Editing a nanobody against a flavin reductase

The surface this nanobody covers is mostly helical, with nonpolar side chains toward one end and charged ones toward the other. It belongs to a flavin reductase from Micromonospora sp. NBC_01796, and the sequence shown may be just one domain of that protein.

Target: MRPTWRCRVCAADWPCGPARLALLAEFHRNRVALCLYLSAQYVRALEDLAEYAPNAPRENLYNRFIAWPPVPRR

Starting nanobody: QVQLVESGGGLVQAGGSLRLSCAASGSTSTIYAMGWYRQAPGKQRDFLAVISRRGTTFYADSVKGRFTISRDNAKNTAYLQMNSLKVEDTAVYYCAAEDSSYETHFYWGQGTQVTVSS

Backbone model:
Amino acid sequence: MRPTWRCRVCAADWPCGPARLALLAEFHRNRVALCLYLSAQYVRALEDLAEYAPNAPRENLYNRFIAWPPVPRR
Amino acid sequence: QVQLVESGGGLVQAGGSLRLSCAASGSTSTIYAMGWYRQAPGKQRDFLAVISRRGTTFYADSVKGRFTISRDNAKNTAYLQMNSLKVEDTAVYYCAAEDSSYETHFYWGQGTQVTVSS
Repeated sequence: MRPTWRCRVCAADWPCGPARLALLAEFHRNRVALCLYLSAQYVRALEDLAEYAPNAPRENLYNRFIAWPPVPRR
Repeated sequence: QVQLVESGGGLVQAGGSLRLSCAASGSTSTIYAMGWYRQAPGKQRDFLAVISRRGTTFYADSVKGRFTISRDNAKNTAYLQMNSLKVEDTAVYYCAAEDSSYETHFYWGQGTQVTVSS
């Protein structure tokens, strides 16, 4: 994943569809831990961009890393 | 192997400020991210802010501009400066740390109560 942040199996942007399903399963009933994990990956990704592509425009990293998990509980 | 101890909670008037501290001890060299969460009565525990070992931060929209996370790596301590407090900020505030040697291993503090009165 780092520093490219692409899935090593399918080459899509991480987290890819299969990775998202695996994360939801691993963090089942622990949405708080999932949020901590994803926010840590998000700040790692921001650091990689600052170091390796400092002038690159921001992508939609917030939705990619943070906002994608479905809302728990109805 | 890592222990987190929160402090700085208490009672404060709306519009006031508090500074929370989270001191980490033990095998702290593998901690990458530290963060703050809160849980109000009858609600889910919500993400507030995270800071990396290198100082990179991210905030929830609900607290952006009012709360500031910071970190002193020499003291293994994270801080949450809370300004312009509102009654809706009343909650138990939890510190968390992410261990970089384990993808899903986290440490949690016991929580500290913050009560904002109008």

All structures here are predictions, and effects on binding are judged from those models rather than measured. Residues are numbered sequentially along each chain, not by an antibody scheme. Each trial edits the best design so far and is compared with it.

Q: In the nanobody's CDR3, Glu103 has no steady target contact, while Phe106 rests against target Phe27, Ala33, Leu36 and Tyr37. What does E103M/F106Y do?

A: The predicted effect is neutral, and the edits are dropped. The variant cannot be placed reliably on the target, so its contacts are unknown.

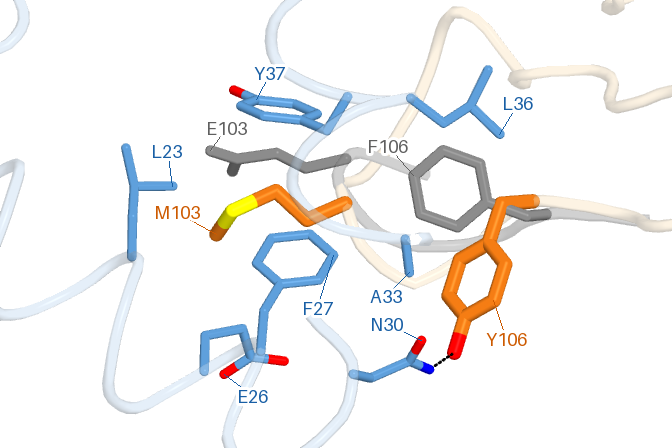
Close-up of E103M/F106Y near target Phe27, Ala33, Leu36 and Tyr37, with old side chains gray, new ones orange and target residues blue. Throughout, dashed lines are the polar contacts of just the one model drawn; only those that persist from model to model count as bonds in the text.

Q: Ser52 in CDR2 touches target Val43 and hydrogen-bonds to Glu47. How does S52I fare?

A: The modelled interface deteriorates, so serine stays. No dependable binding arrangement emerges, but isoleucine is bulkier and lacks the hydroxyl, and either could matter.

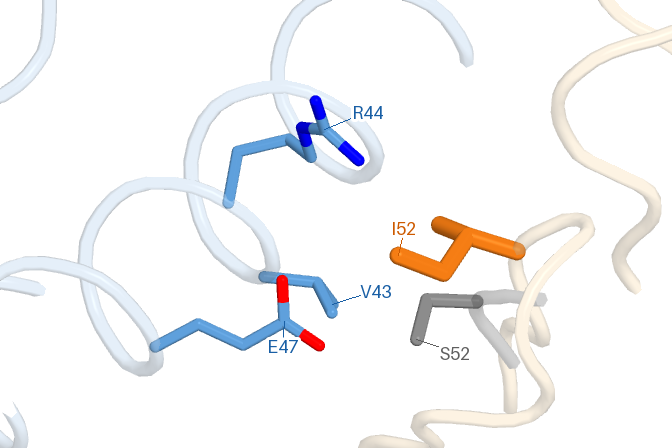
S52I with target Val43, Arg44 and Glu47.

Q: In CDR2, Thr56 lies against target Val43, Leu46 and Glu47, hydrogen-bonding to the last, and Phe58 meets target Tyr42, Tyr62 and Ile66. What follows from T56M/F58Y?

A: The pair is computed to be unfavorable and is discarded. The variant's placement is uncertain, and neither edit can be blamed individually.

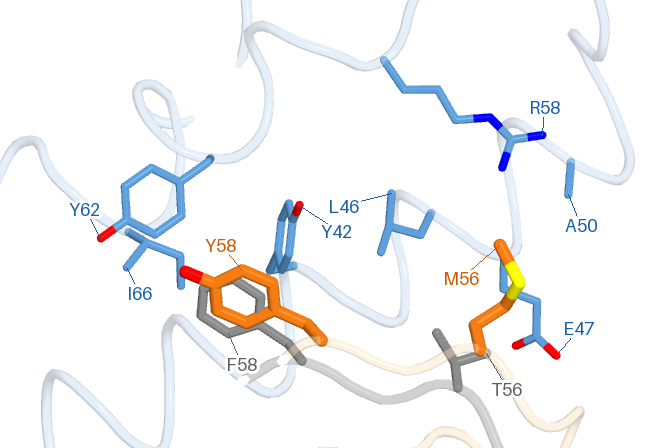
T56M/F58Y with target Tyr42, Leu46, Glu47, Tyr62 and Ile66.

Q: What about F106Y alone, where phenylalanine contacts target Phe27, Ala33, Leu36 and Tyr37?

A: The prediction hardly moves, and phenylalanine remains. The model is too unsure of the complex to show what the added hydroxyl does.

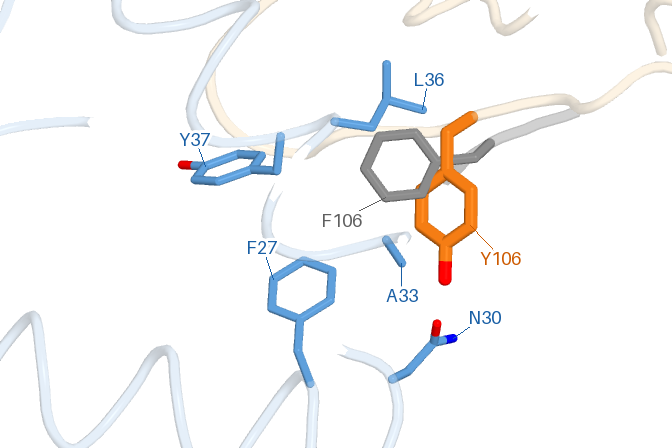
F106Y with target Phe27, Asn30, Ala33, Leu36 and Tyr37.

Q: And F106M, against the same four target residues?

A: The modelled interface holds level, and the edit is not adopted. Methionine reaches all four, suggesting that nonpolar bulk can serve here without a ring.

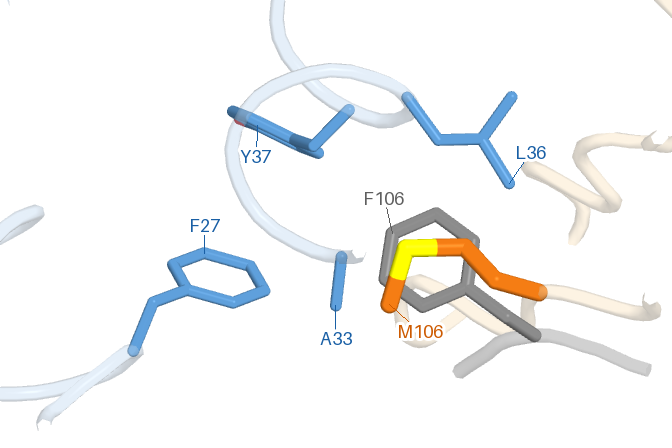
F106M with target Phe27, Ala33, Leu36 and Tyr37.

Q: Ala97 in CDR3 only grazes target Leu36. What does A97V change?

A: It is computed to be neutral and is left out. Valine also just brushes Leu36, while the nanobody's Arg54 loses its salt bridge to target Glu51 at no evident cost.

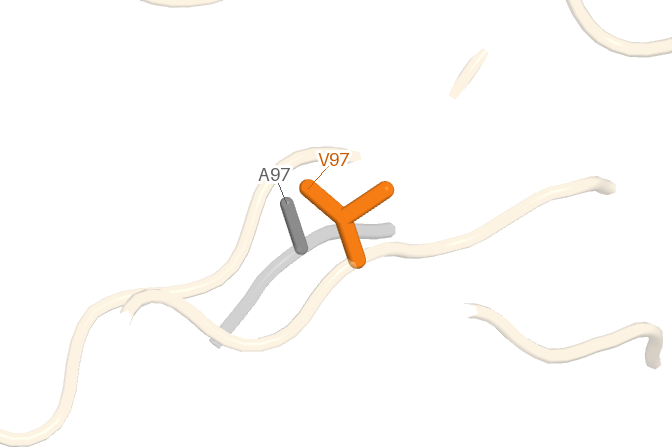
A97V, with no target residue close enough to draw.

Q: Phe58 sits against target Tyr42, Tyr62 and Ile66. What is the effect of F58K?

A: The predicted effect is negative, so phenylalanine is retained. The resulting structure is unreliable, though a charged lysine is plausibly a poor partner for this aromatic, nonpolar patch.

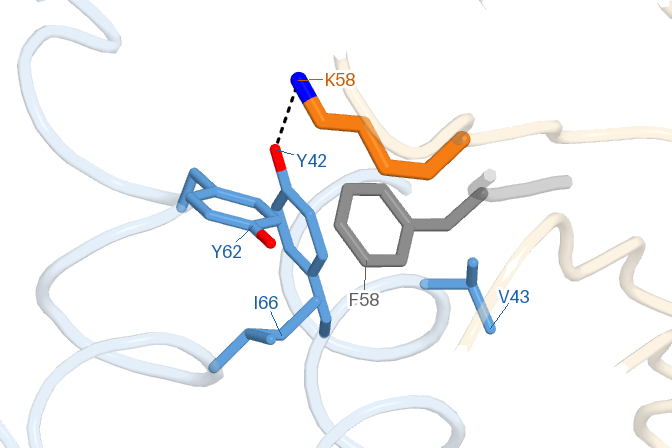
F58K with target Tyr42, Val43, Tyr62 and Ile66.

Q: Glu103 makes no lasting contact with the target. How does E103Y compare?

A: The modelled interface is much the same, and glutamate stays. Tyrosine finds no steady partner either.

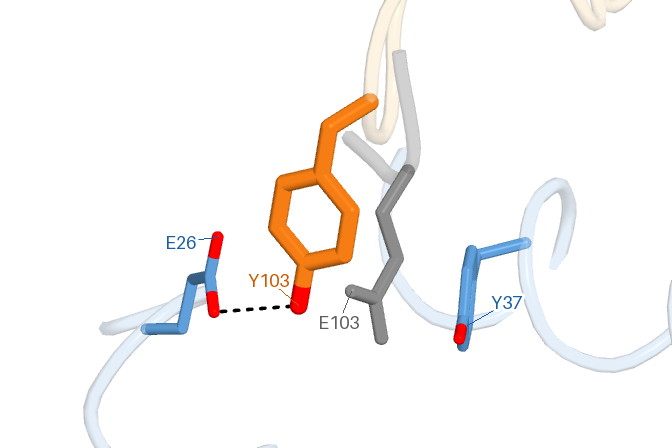
E103Y with target Glu26 and Tyr37.

Q: Ser52 contacts target Val43 and hydrogen-bonds to Glu47. What happens with S52R?

A: This edit is computed to be unfavorable and is rejected. The model settles on no trustworthy placement. Arginine could in principle pair with Glu47, but its result, like isoleucine's, suggests limited room.

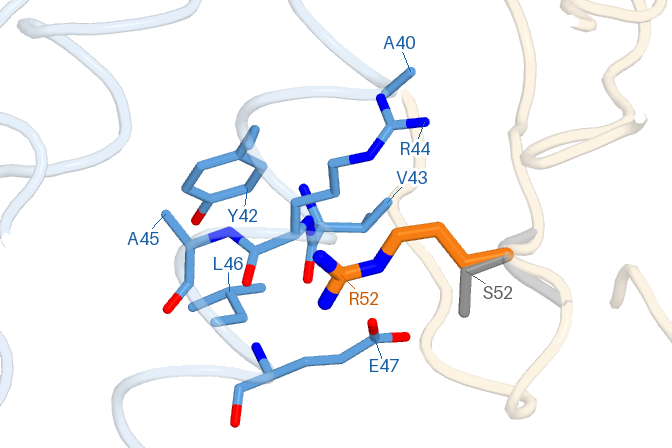
S52R laid onto the earlier design's pose, with target Val43, Arg44 and Glu47.

Q: Tyr102 in CDR3 has no steady contact with the target. What does Y102R bring?

A: The modelled interface improves greatly, and this becomes the best design so far. Arg102 has no steady contact either, so the effect seems indirect. The nanobody's Phe47 now meets target Leu36, its Phe58 meets Ser39, and its Glu98 hydrogen-bonds to Gln41. Meanwhile the nanobody's Tyr37 loses its packing and backbone hydrogen bond with target Leu36, and Ser52 leaves target Val43. These shifts do not readily explain the size of the gain.

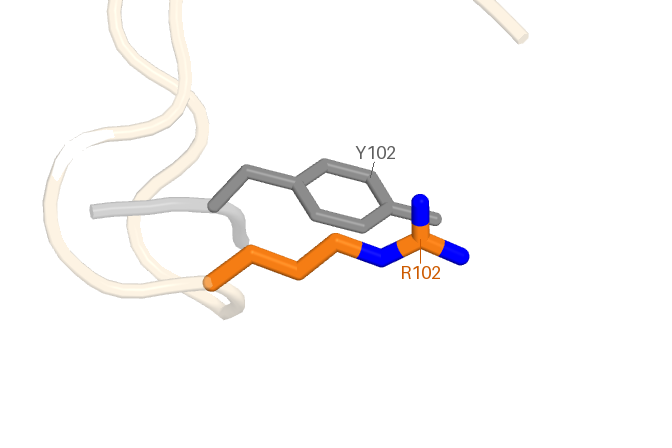
Y102R, with no target residue near enough to show.

Q: Ala33 in CDR1 rests on target Ala40. What comes of A33V?

A: The predicted effect is positive, and the edit is carried forward. Valine keeps that contact, and the nanobody's Tyr32 gains packing against target Glu47. A somewhat larger nonpolar group probably fills the space over the small Ala40 better.

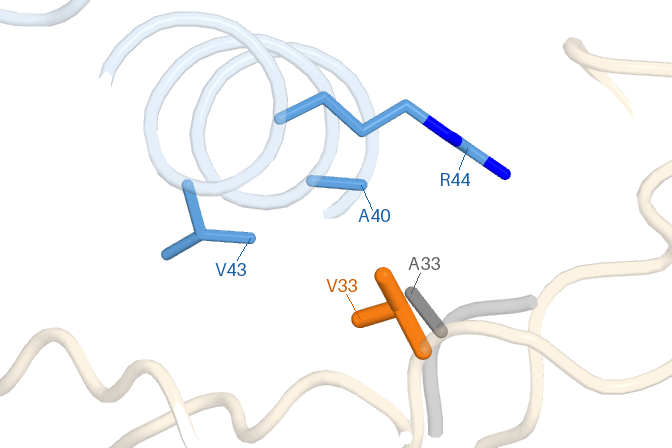
A33V with target Ala40, Val43 and Arg44.

Q: Ser100 in CDR3 brushes target Arg44. What does S100D do?

A: It is computed to make little difference and is not kept. Aspartate forms a salt bridge with Arg44, perhaps adding little because the nanobody's Glu98 already pairs with that charge.

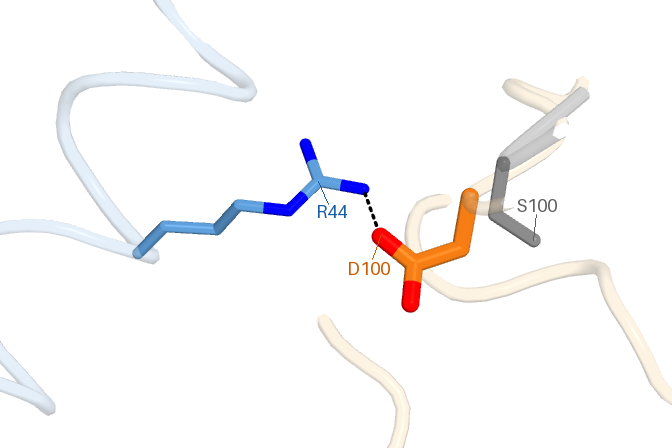
S100D with target Arg44.

Q: Tyr32 in CDR1 lies against target Arg44 and Glu47 and hydrogen-bonds to Glu47. How does Y32D fare?

A: The predicted effect is neutral, so tyrosine stays. Aspartate trades those contacts for a salt bridge with Arg44, apparently an even exchange.

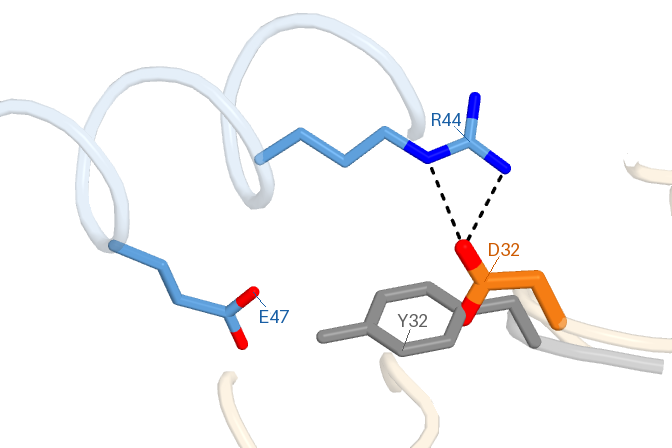
Y32D with target Arg44 and Glu47.

Q: Thr56 touches target Val43, Leu46 and Glu47, with a hydrogen bond to Glu47. What follows from T56I?

A: The modelled interface deteriorates, and threonine is retained. Isoleucine touches all three, and the nanobody's Ser52 regains target Val43, but the hydrogen bond from position 56 is gone. That loss or the added bulk may be responsible.

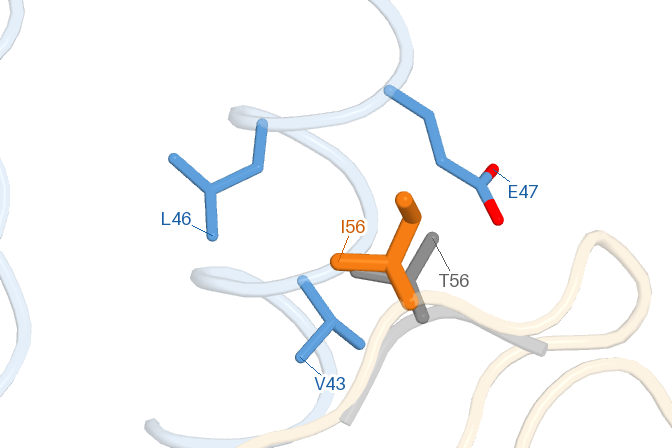
T56I with target Val43, Leu46 and Glu47.

Q: Val33 rests on target Ala40, and Ser101 in CDR3 has no steady partner. What is the result of V33A/S101D?

A: Together they are computed to be unfavorable, and both are dropped. Ala33 only skims Ala40, Asp101 makes no steady contact, and the nanobody's Tyr32 loses its packing on target Glu47, although its Glu103 gains a salt bridge to target Arg44. Undoing A33V is a likely cause, but S101D is not tested alone.

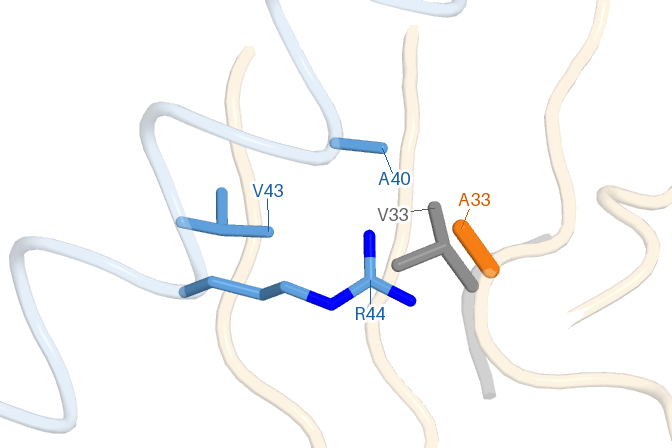
V33A with target Ala40, Val43 and Arg44.

Q: Val50 in CDR2 contacts target Ser39, while Ser101 has no lasting target contact. What does V50T/S101R do?

A: The modelled interface improves, and both edits join the best design so far. Thr50, similar in shape to valine, keeps the contact and adds a hydrogen bond to Ser39. Arg101 has no steady partner. The nanobody's Glu103 now packs against target Arg44, forms a salt bridge with it, and hydrogen-bonds to target Gln41 in place of Glu98. The new polar contacts may explain the gain, but the credit cannot be divided between the edits.

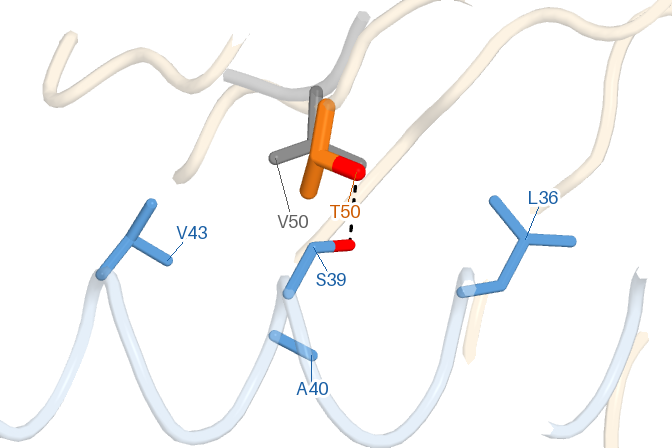
V50T with target Leu36, Ser39, Ala40 and Val43.

Q: Thr56 still contacts target Val43, Leu46 and Glu47 and hydrogen-bonds to Glu47. How does T56H compare?

A: The predicted effect is negative, so the edit is set aside. Histidine keeps Val43 and Glu47, hydrogen bond included, but loses Leu46, while the nanobody's Thr50 picks up target Leu36. Taken with T56I, this suggests the site favors threonine's combination of compact packing and hydrogen bonding.

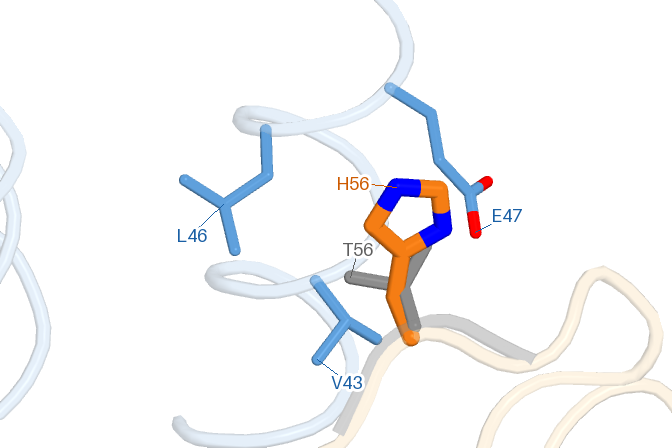
T56H with target Val43, Leu46 and Glu47.

Q: Ser100 only grazes target Arg44. What does S100G change?

A: The modelled interface is essentially unchanged, and serine stays. Glycine has no steady contact, so this side chain seems to contribute little.

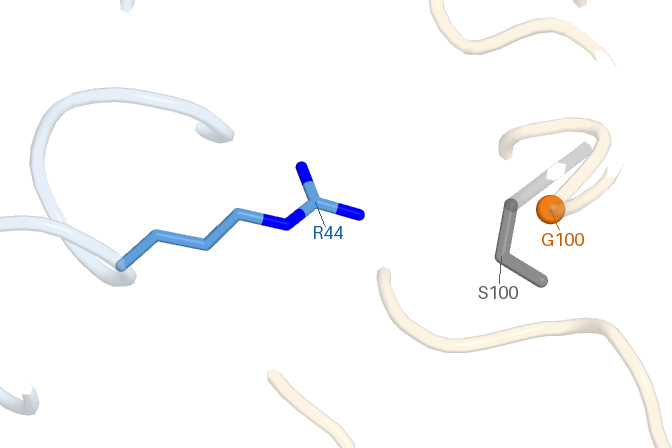
S100G with target Arg44.

The overall best design carries A33V/V50T/S101R/Y102R. It is computed to be far more favorable than the start, though its predicted interface is only moderately certain.

Final nanobody: QVQLVESGGGLVQAGGSLRLSCAASGSTSTIYVMGWYRQAPGKQRDFLATISRRGTTFYADSVKGRFTISRDNAKNTAYLQMNSLKVEDTAVYYCAAEDSRRETHFYWGQGTQVTVSS

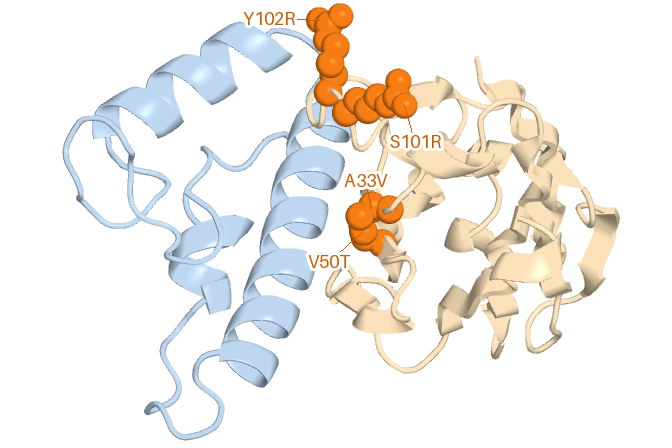
The whole final complex, with the target pale blue, the nanobody pale orange and side chains that differ from the start as orange spheres.

What does this target want from a binder? The predictions favor nonpolar cover for target Val32, Ala33, Cys35, Leu36 and Tyr37, supplied by the nanobody's framework Tyr37, Arg45, Phe47 and Trp108, which are never varied here, and by Phe106, for which methionine does about as well earlier on. They also favor phenylalanine at nanobody position 58 against target Tyr42, Tyr62 and Ile66, and valine over alanine at 33 against target Ala40.

On the polar side, the models favor small hydroxyl side chains at nanobody positions 52 and 56 for target Glu47, with Tyr32 and Arg54 alongside. Nanobody Glu98 and Glu103 pair with target Arg44, and Thr50 hydrogen-bonds to target Ser39. Arginine at nanobody position 102 brings the largest predicted gain without steady contact, while Arg101 and Thr50 are supported only as a pair. The predictions argue against larger residues at 52 or 56 and lysine at 58, and they show no reward for offering target Arg44 another acid from position 32 or 100.